# Reading a nanobody interface with a DUF3144 protein

Target, a DUF3144 domain-containing protein from Oceanospirillaceae: MLEADFFEVSDEFVNLANEMLEEWAQPMLSAAIMHAAARFNAFNYISQGEDEDAAKAVGFLTDQYRQMLEEAIREMQRGG

Starting binder, a 118-residue nanobody (VHH): QVQLQESGGGLVQAGGSLRLSCAASGTTFSARPFGWYRQAPGKEREFVATILLGGEAFYADSVKGRFTISRDNAKNTVYLQMNSLKPEDTAVYYCAVPRLTIDGSLYWGQGTQVTVSS

Predicted structure:
């Protein structure tokens, strides 16, 4: 069984998106990734018994995503 | 530039404990996940633990139940509490954080040596 390396798993998704850019427009892929993430995370919420109300679960995920996106933009603007 | 500095390594008897620290600068600490990796002599660097922005943690099977990763956003520091140490845990331990680019590269610290004697 493969060990759980979060960074490697995350990179697999980005690698797939980079491959798809050869055939698909960047704005379409951006929207598709966000839509897929929402579907998967909603499935997880439902599947794990809904121990927390949906609004709190949504707030948690969207706050984390916002923070990650803002930092990524900042770092890429610096040329990193 | 993101900079990572590990500390807290040393020599310890089997069954003992150590706590490693990784001080981070040059980034918005609270907005990034962090990881610990290790490399024993003659072996490839291997994953140990990851902590996400909200504190969710993931571990390699070989360290589950013995190691705990944590973070202190006020101190811009990631920790690795290592309990029940074994000689096979002997390695240089590295803190890492993904560069926020699309190429999958990481920023690495310089490492801290952990040696577990039998």
């Amino acid at each position: 069984m493969l060990e759980a390396d979060f960074f490697e798993v995350s990179d697999e998704f980005v690698n797939l998106a980079n491959e798809m850019l050869e055939e698909w427009a960047q704005p379409m892929l951006s929207a598709a990734i966000m839509h897929a993430a929402a579907r998967f995370n909603a499935f997880n919420y439902i599947s794990q018994g809904e121990d927390e109300d949906a609004a709190k679960a949504v707030g948690f995920l969207t706050d984390q995503y916002r923070q990650m996106l803002e930092e990524a933009i900042r770092e890429m603007q610096r040329g990193g | 530039q993101v900079q990572l500095q590990e500390s807290g390594g040393g020599l310890v008897q089997a069954g003992g404990s150590l706590r490693l620290s990784c001080a981070a600068s040059g980034t918005t600490f609270s907005a990034r996940p962090f990881g610990w990796y290790r490399q024993a002599p003659g072996k490839e660097r291997e994953f140990v633990a990851t902590i996400l922005l909200g504190g969710e943690a993931f571990y390699a099977d070989s360290v589950k139940g013995r190691f705990t990763i944590s973070r202190d956003n006020a101190k811009n520091t990631v920790y690795l509490q290592m309990n029940s140490l074994k000689p096979e845990d002997t390695a240089v331990y590295y803190c890492a954080v993904p560069r926020l680019t699309i190429d999958g590269s990481l920023y690495w610290g310089q490492g801290t040596q952990v040696t577990v004697s039998s």

The site was mostly helical. On the target, Phe6 and Phe7 offered an aromatic patch beside the loop residues Ala4 and Asp5, with Val14 and Asn18 farther along. A second stretch, from Gln64 to Arg78, mixed nonpolar side chains with the charged Glu71, Arg74 and Glu75.

Numbering is sequential along each chain, with no antibody scheme, and every substitution is in the binder. All structures and outcomes here are computed predictions, with no affinity measurements behind them.

## 1. T27A+T28V

In CDR1, Thr27 hydrogen-bonded to target Glu71, and Thr28 to Glu71 and Arg74. With T27A+T28V, predicted binding weakened. No reliable pose emerged. Losing both hydroxyls may have cost polar contacts, though neither substitution was tested alone.

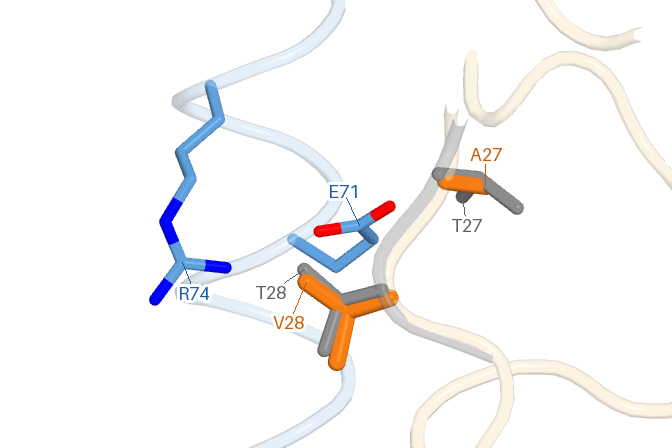
T27A and T28V near target Glu71 and Arg74, with old side chains gray, new ones orange and target residues blue. Dashes in these pictures mark polar contacts in a single prediction; some don't hold up in repeat predictions, and the text doesn't count them.

## 2. F34W+T50D+A96P+L100P

Phe34 and Ala96 grazed target Phe7, while Thr50 rested against Phe6 and Phe7. In CDR3, Leu100 lay on target Glu71, Ala72 and Glu75, and its backbone hydrogen-bonded to Glu75. Under these substitutions, the modelled interface became much weaker. The binder had no dependable placement; a charge beside the aromatic patch was one possible cause.

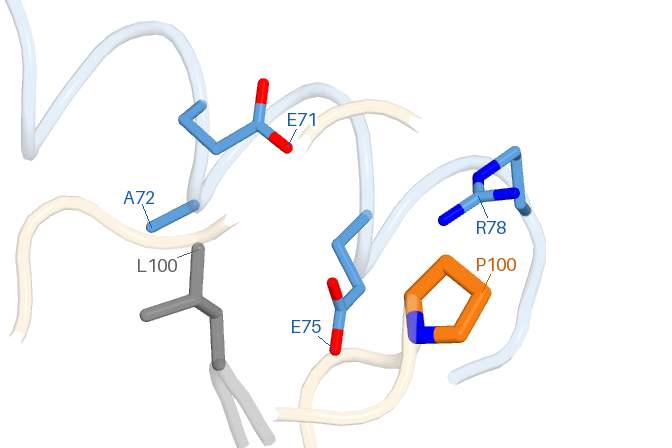
L100P overlaid on the earlier pose, near target Glu71, Ala72, Glu75 and Arg78.

## 3. G26S

Gly26 in CDR1 only brushed target Arg78. The binder with G26S was predicted to underperform the best design so far. Its pose was uncertain, and so marginal a contact did not explain the loss.

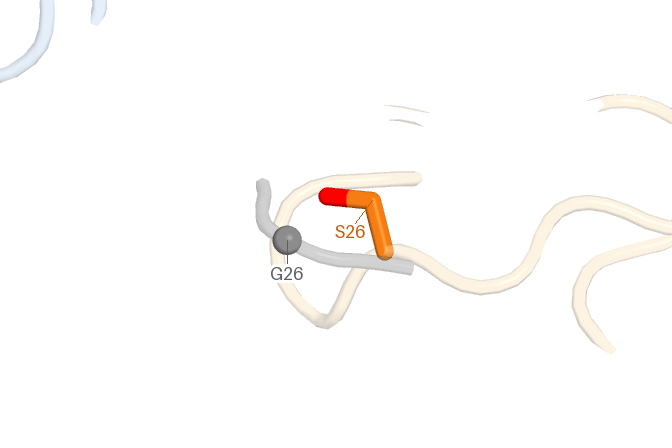
G26S, with no target residue close enough to be drawn.

## 4. T28Y+R32K+F34G+L100F

Thr28 bonded to target Glu71 and Arg74, and Arg32 formed salt bridges with Glu71 and Glu75. Phe34 skimmed target Phe7, and Leu100 lay against Ala72 and both glutamates. If tested, this candidate would be expected to come out behind the best design so far. No trustworthy pose was found. Replacing the Phe34 ring with glycine may have loosened the nanobody's fold.

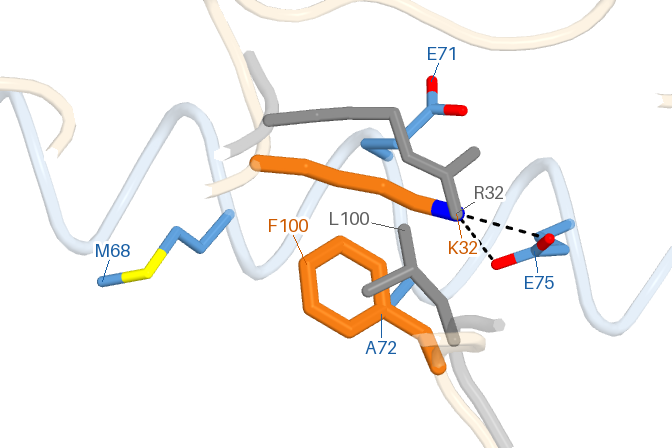
L100F and R32K near target Met68, Glu71, Ala72 and Glu75.

## 5. A96E+L100I+G104N+L106F

Within CDR3, Ala96 lightly touched target Phe7, Leu100 sat by Ala72, Gly104 grazed Asp11, and Leu106 pressed against Phe7. The predicted effect of these substitutions was much weaker binding. The complex could not be modelled with confidence. Glutamate near a phenyl ring, with no compensating charge, may have contributed.

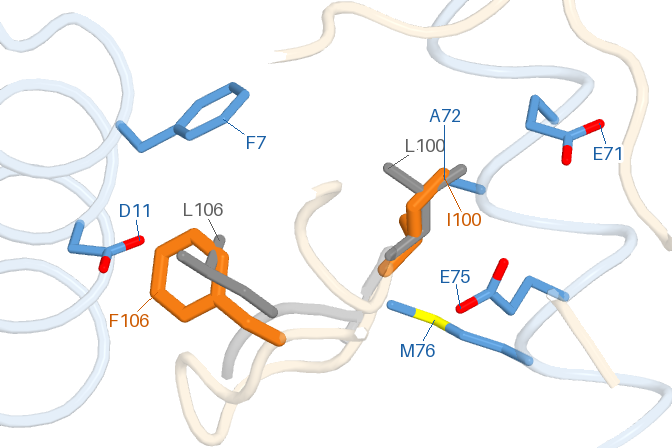
L100I and L106F near target Phe7, Asp11, Glu71, Ala72, Glu75 and Met76.

## 6. R32S+L53V+A96R+L100P

Arg32 paired with target Glu71 and Glu75, and Leu53 in CDR2 covered Gln64, Gln67 and Met68. Ala96 bordered target Phe7, and Leu100 contacted Ala72 and the glutamates. With this set, predicted binding weakened sharply. No reliable pose remained. Serine could not form Arg32's salt bridges, a plausible cost among several.

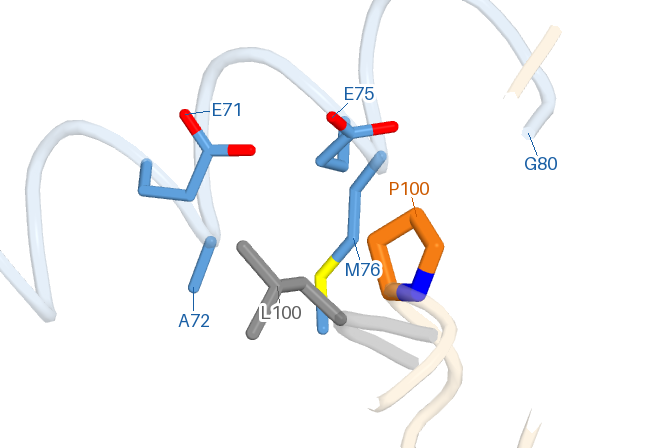
L100P near target Glu71, Ala72, Glu75, Met76 and Gly80.

## 7. L100S

Leu100 laid its nonpolar side chain across target Glu71, Ala72 and Glu75. Under L100S, the computed interface became far weaker. The placement was again uncertain, but this time the substitution stood alone. Small, polar serine probably failed to cover Ala72 and the hydrocarbon stems of the glutamates.

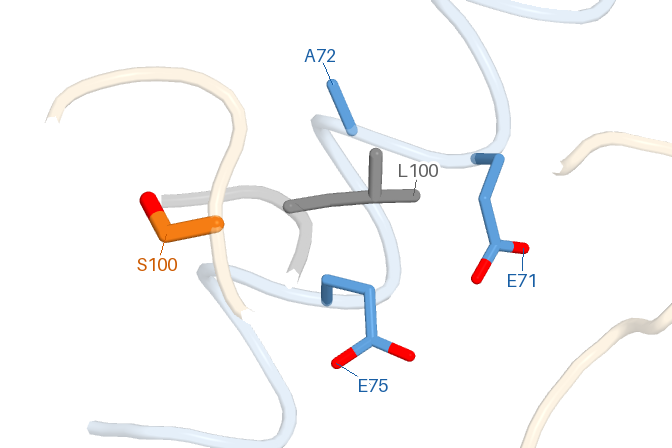
L100S near target Glu71, Ala72 and Glu75.

## 8. I102L

Ile102 in CDR3 rested on target Val14, with a backbone hydrogen bond to Asn18. The binder with I102L was predicted to outbind the starting design and became the best design so far. Leu102 kept both contacts, and binder Phe58 now met target Phe6. Leucine branches farther from the backbone, which may have let the loop sit more comfortably.

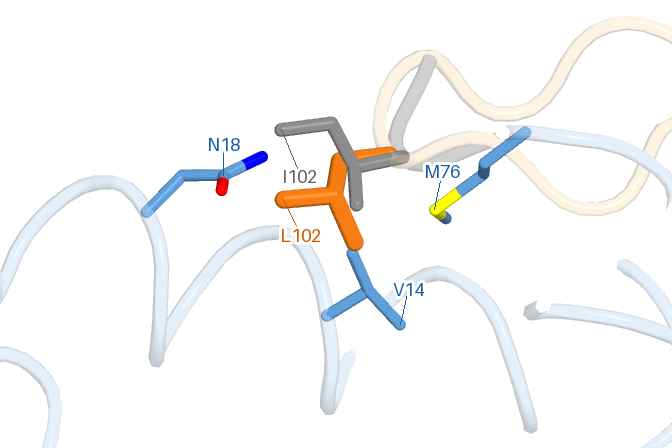
I102L near target Val14, Asn18 and Met76.

## 9. A31I+F58Y+L100K+G104A

Ala31 lay against target Gln67 and Glu71, Phe58 against Phe6, and Leu100 against Ala72 and the glutamates; Gly104 brushed Asp11. If tested, this candidate would be expected to fall far behind the I102L design. It yielded no dependable pose. Lysine might seem suited to nearby glutamates, but it may have been a poor replacement for leucine's compact nonpolar surface.

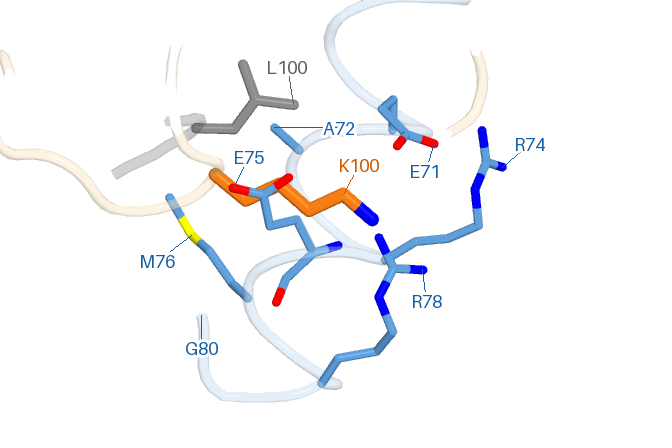
L100K overlaid on the earlier pose, near target Glu71, Ala72, Glu75 and Met76.

## 10. T27M+P33I+G54N+L100P

Thr27 hydrogen-bonded to target Glu71, Pro33 rested on Phe7, and Gly54 grazed Gln64. Leu100 still had its packing and its backbone bond to target Glu75. The expected effect of this set was stronger binding, and it was carried forward.

Ile33 reached both target Phe6 and Phe7, although binder Thr50 left Phe7. Asn54 settled against target Gln64, and Pro100 covered Ala72, Glu75 and Met76. The hydrogen bonds from binder positions 27 and 100 disappeared, with Met27 only skimming target Glu71 and Arg78. Better packing may have outweighed them. L100P had also appeared in candidates 2 and 6, so its companions evidently mattered.

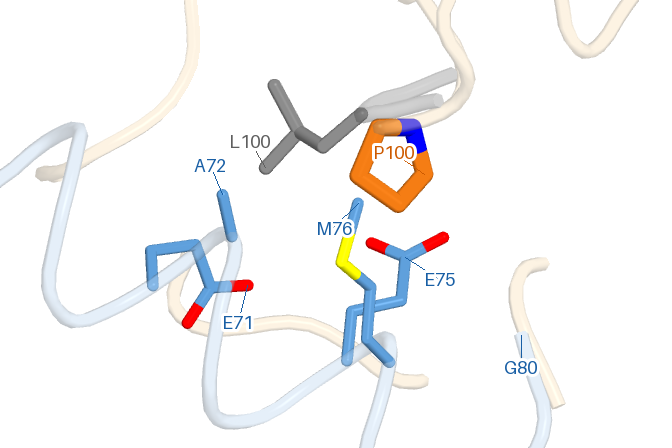
L100P near target Glu71, Ala72, Glu75, Met76 and Gly80.

## 11. P98D+T101G

In CDR3, Pro98 lay against target Phe7, and Thr101 barely reached Gly80. With P98D+T101G, predicted binding improved, giving a new best design so far. Asp98 still contacted target Phe7, and Gly101 brushed Met76. Binder Tyr37 lost its contact with target Phe7, and binder Arg32 approached the like-charged Arg78. These contacts did not explain the gain, though a freer loop might.

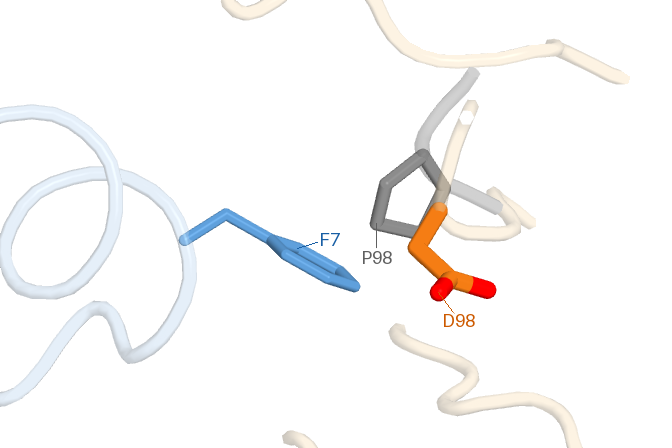
P98D beside target Phe7.

## 12. G26N+T28V+D103G+G104Q

Gly26 grazed target Arg78, and Thr28 hydrogen-bonded to Glu71 and Arg74. Asp103 had no lasting target contact, while Gly104 brushed Asp11. Under these substitutions, the modelled interface became stronger, and the whole set was kept.

Asn26 made a backbone hydrogen bond to target Arg78. Val28 retained the backbone bond to target Glu71 and leaned on Glu71 and Arg74, so a hydroxyl was dispensable in this setting. Neither Gly103 nor Gln104 engaged the target steadily, but binder Ser105 gained a hydrogen bond to target Asp11. Binder Arg32 now neighboured target Arg74 instead of Arg78. The new bonds plausibly helped.

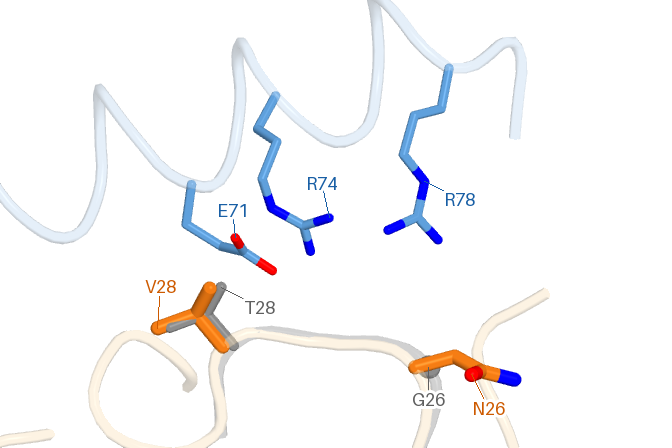
T28V and G26N near target Glu71, Arg74 and Arg78.

## 13. I33M+Y59W+P100I+G101R

Ile33 covered target Phe6 and Phe7, and Tyr59 made no steady contact. Pro100 lay on target Ala72, Glu75 and Met76, which Gly101 also grazed. The binder with this set was predicted to fall well short of the best design so far.

Met33 additionally reached target Met68, and Arg101 met Gly80, while Trp59 stayed unengaged. However, Ile100 missed target Met76, binder Ser105 lost Asp11, and binder Tyr107 lost its hydrogen bond and packing with Glu75. A shifted CDR3 probably cost more than the added contacts returned.

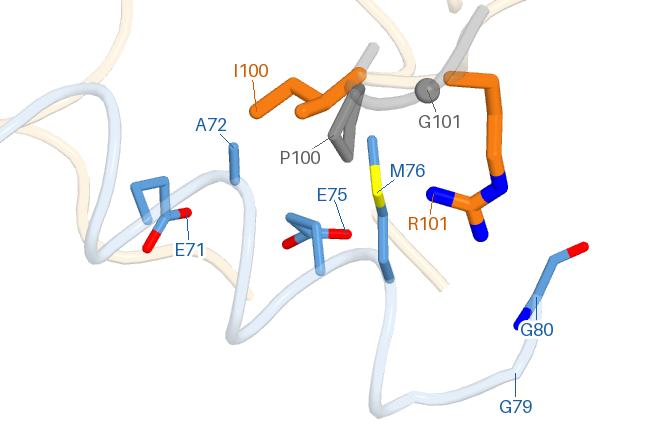
P100I and G101R near target Glu71, Ala72, Glu75, Met76 and Gly80.

## 14. N54D+Y59F+G101S+L106Y

Asn54 rested on target Gln64, Gly101 skimmed Met76, and Leu106 contacted Phe7; Tyr59 had no regular partner. If tested, this candidate would be expected to finish far behind the best design so far.

Asp54 traded target Gln64 for Phe60, while the other substituted positions kept their roles. Binder Tyr37 regained target Phe7 and binder Arg32 left Arg74, but binder Tyr107 stopped packing against Glu75. A carboxylate against an aromatic ring may have been costly.

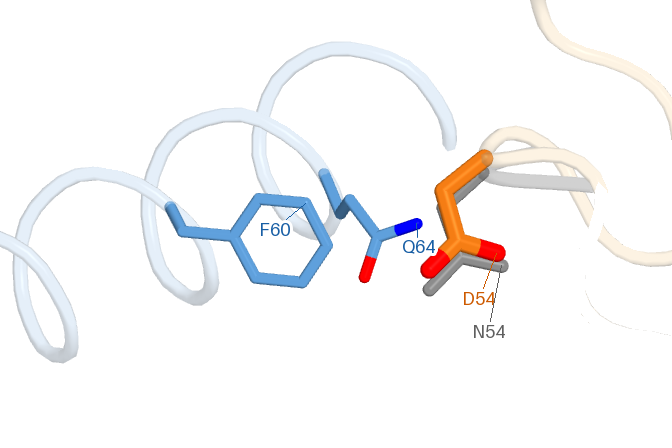
N54D near target Phe60 and Gln64.

## 15. M27D+V28D+R32K+P100H

Met27 brushed target Glu71 and Arg74, which Val28 contacted more fully, including its backbone bond to Glu71. Arg32 bridged target Glu71 and Glu75, and Pro100 covered Ala72, Glu75 and Met76. The predicted effect of these substitutions was much weaker binding.

Asp27 formed a salt bridge with target Arg78, and Asp28 with Arg74 and Arg78, while Lys32 kept the glutamate bridges. Yet Asp28 lost the backbone bond and sat near target Glu71 and Glu75, Lys32 neared Arg78, and His100 missed Met76. Binder Ser105 and Tyr107 also lost their hydrogen bonds, despite a new one from binder Asn54 to target Gln64. Repulsion and lost contacts probably outweighed the added salt bridges.

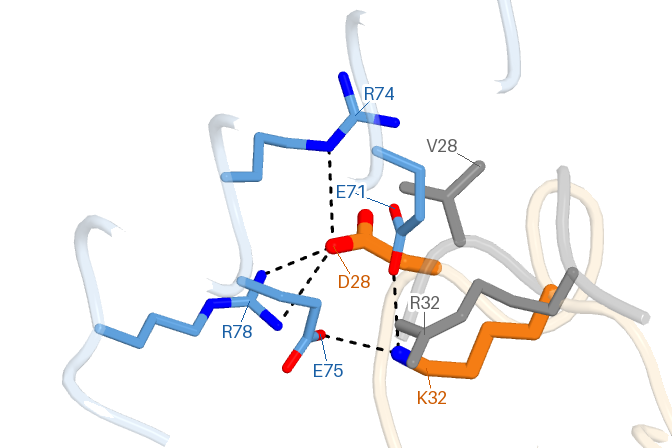
V28D and R32K near target Glu71, Arg74, Glu75 and Arg78.

## 16. Y59N+R99V+P100S+L102R

Tyr59 and Arg99 had no steady target partners. Pro100 lay on target Ala72, Glu75 and Met76, and Leu102 on Val14 and Asn18, with a backbone bond to the latter. With this set, predicted binding weakened greatly. No credible pose emerged. Two nonpolar contact residues had become polar or charged, a likely cause consistent with candidate 7.

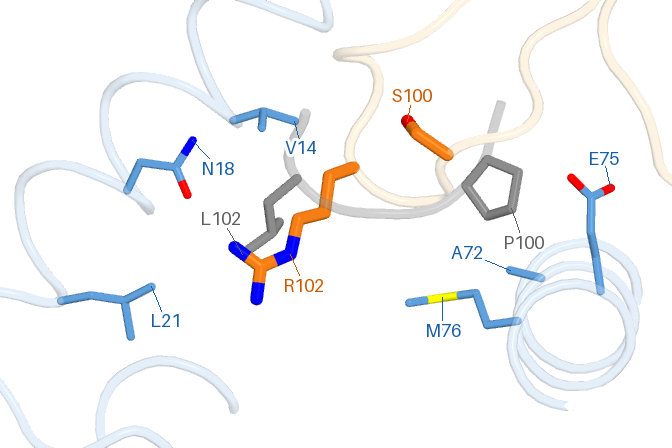
L102R and P100S overlaid on the earlier pose, near target Val14, Asn18, Leu21, Ala72, Glu75 and Met76.

## 17. L53F

Leu53 fitted against target Gln64, Gln67 and Met68. Under L53F, the computed interface became far weaker. Phe53 kept target Gln64 and Met68 but lost Gln67. Binder Asn54 came away from target Gln64, and binder Arg32 from Arg74. The rigid ring probably fitted this surface poorly and displaced its neighbour.

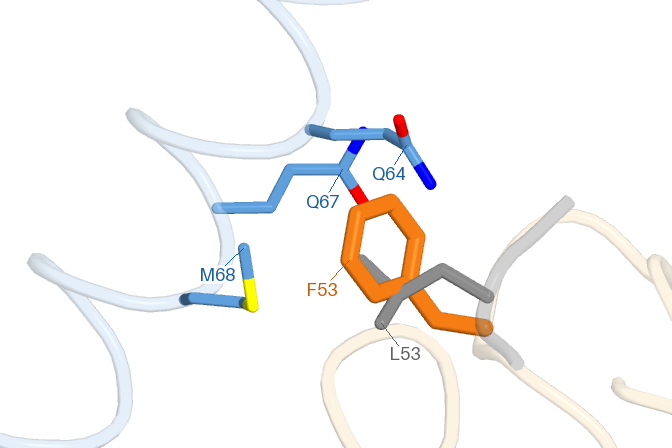
L53F near target Gln64, Gln67 and Met68.

## What the predictions favor

Candidate 12 was the best overall, combining the substitutions of candidates 8, 10, 11 and 12. Its interface was modelled with confidence, and its predicted binding was far better than at the start.

Final binder: QVQLQESGGGLVQAGGSLRLSCAASNMVFSARIFGWYRQAPGKEREFVATILLNGEAFYADSVKGRFTISRDNAKNTVYLQMNSLKPEDTAVYYCAVDRPGLGQSLYWGQGTQVTVSS

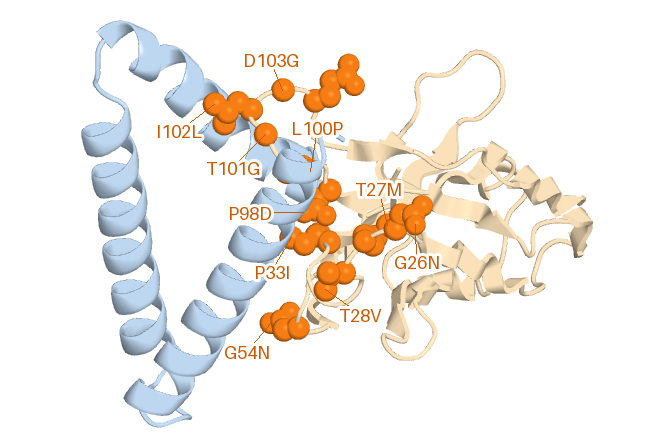
The final complex, with the target pale blue, the binder pale orange and side chains that differ from the start as orange spheres.

The predictions favored largely nonpolar cover for target Phe6 and Phe7, supplied by binder Ile33, Thr50, Leu52 and Leu106, although Asp98 was tolerated there. Framework Tyr37 and Phe47 held the adjacent target loop. Single substitutions gave the clearest preferences: leucine over phenylalanine at binder position 53, leucine over isoleucine at 102, and leucine over serine at 100. Proline also served at 100 in the right setting, reaching target Met76.

Around this packing, the favored design kept binder Arg32 paired with target Glu71 and Glu75. It also had hydrogen bonds from binder Ser105 to target Asp11 and Tyr107 to Glu75, and from the backbone at binder positions 26, 28 and 102. The predictions argued against serine at 100 and an aromatic ring at 53. More tentatively, they disfavored charge at 102, acidic residues at 28 and 54, and changes that pull CDR3 away from target Asp11 and Glu75.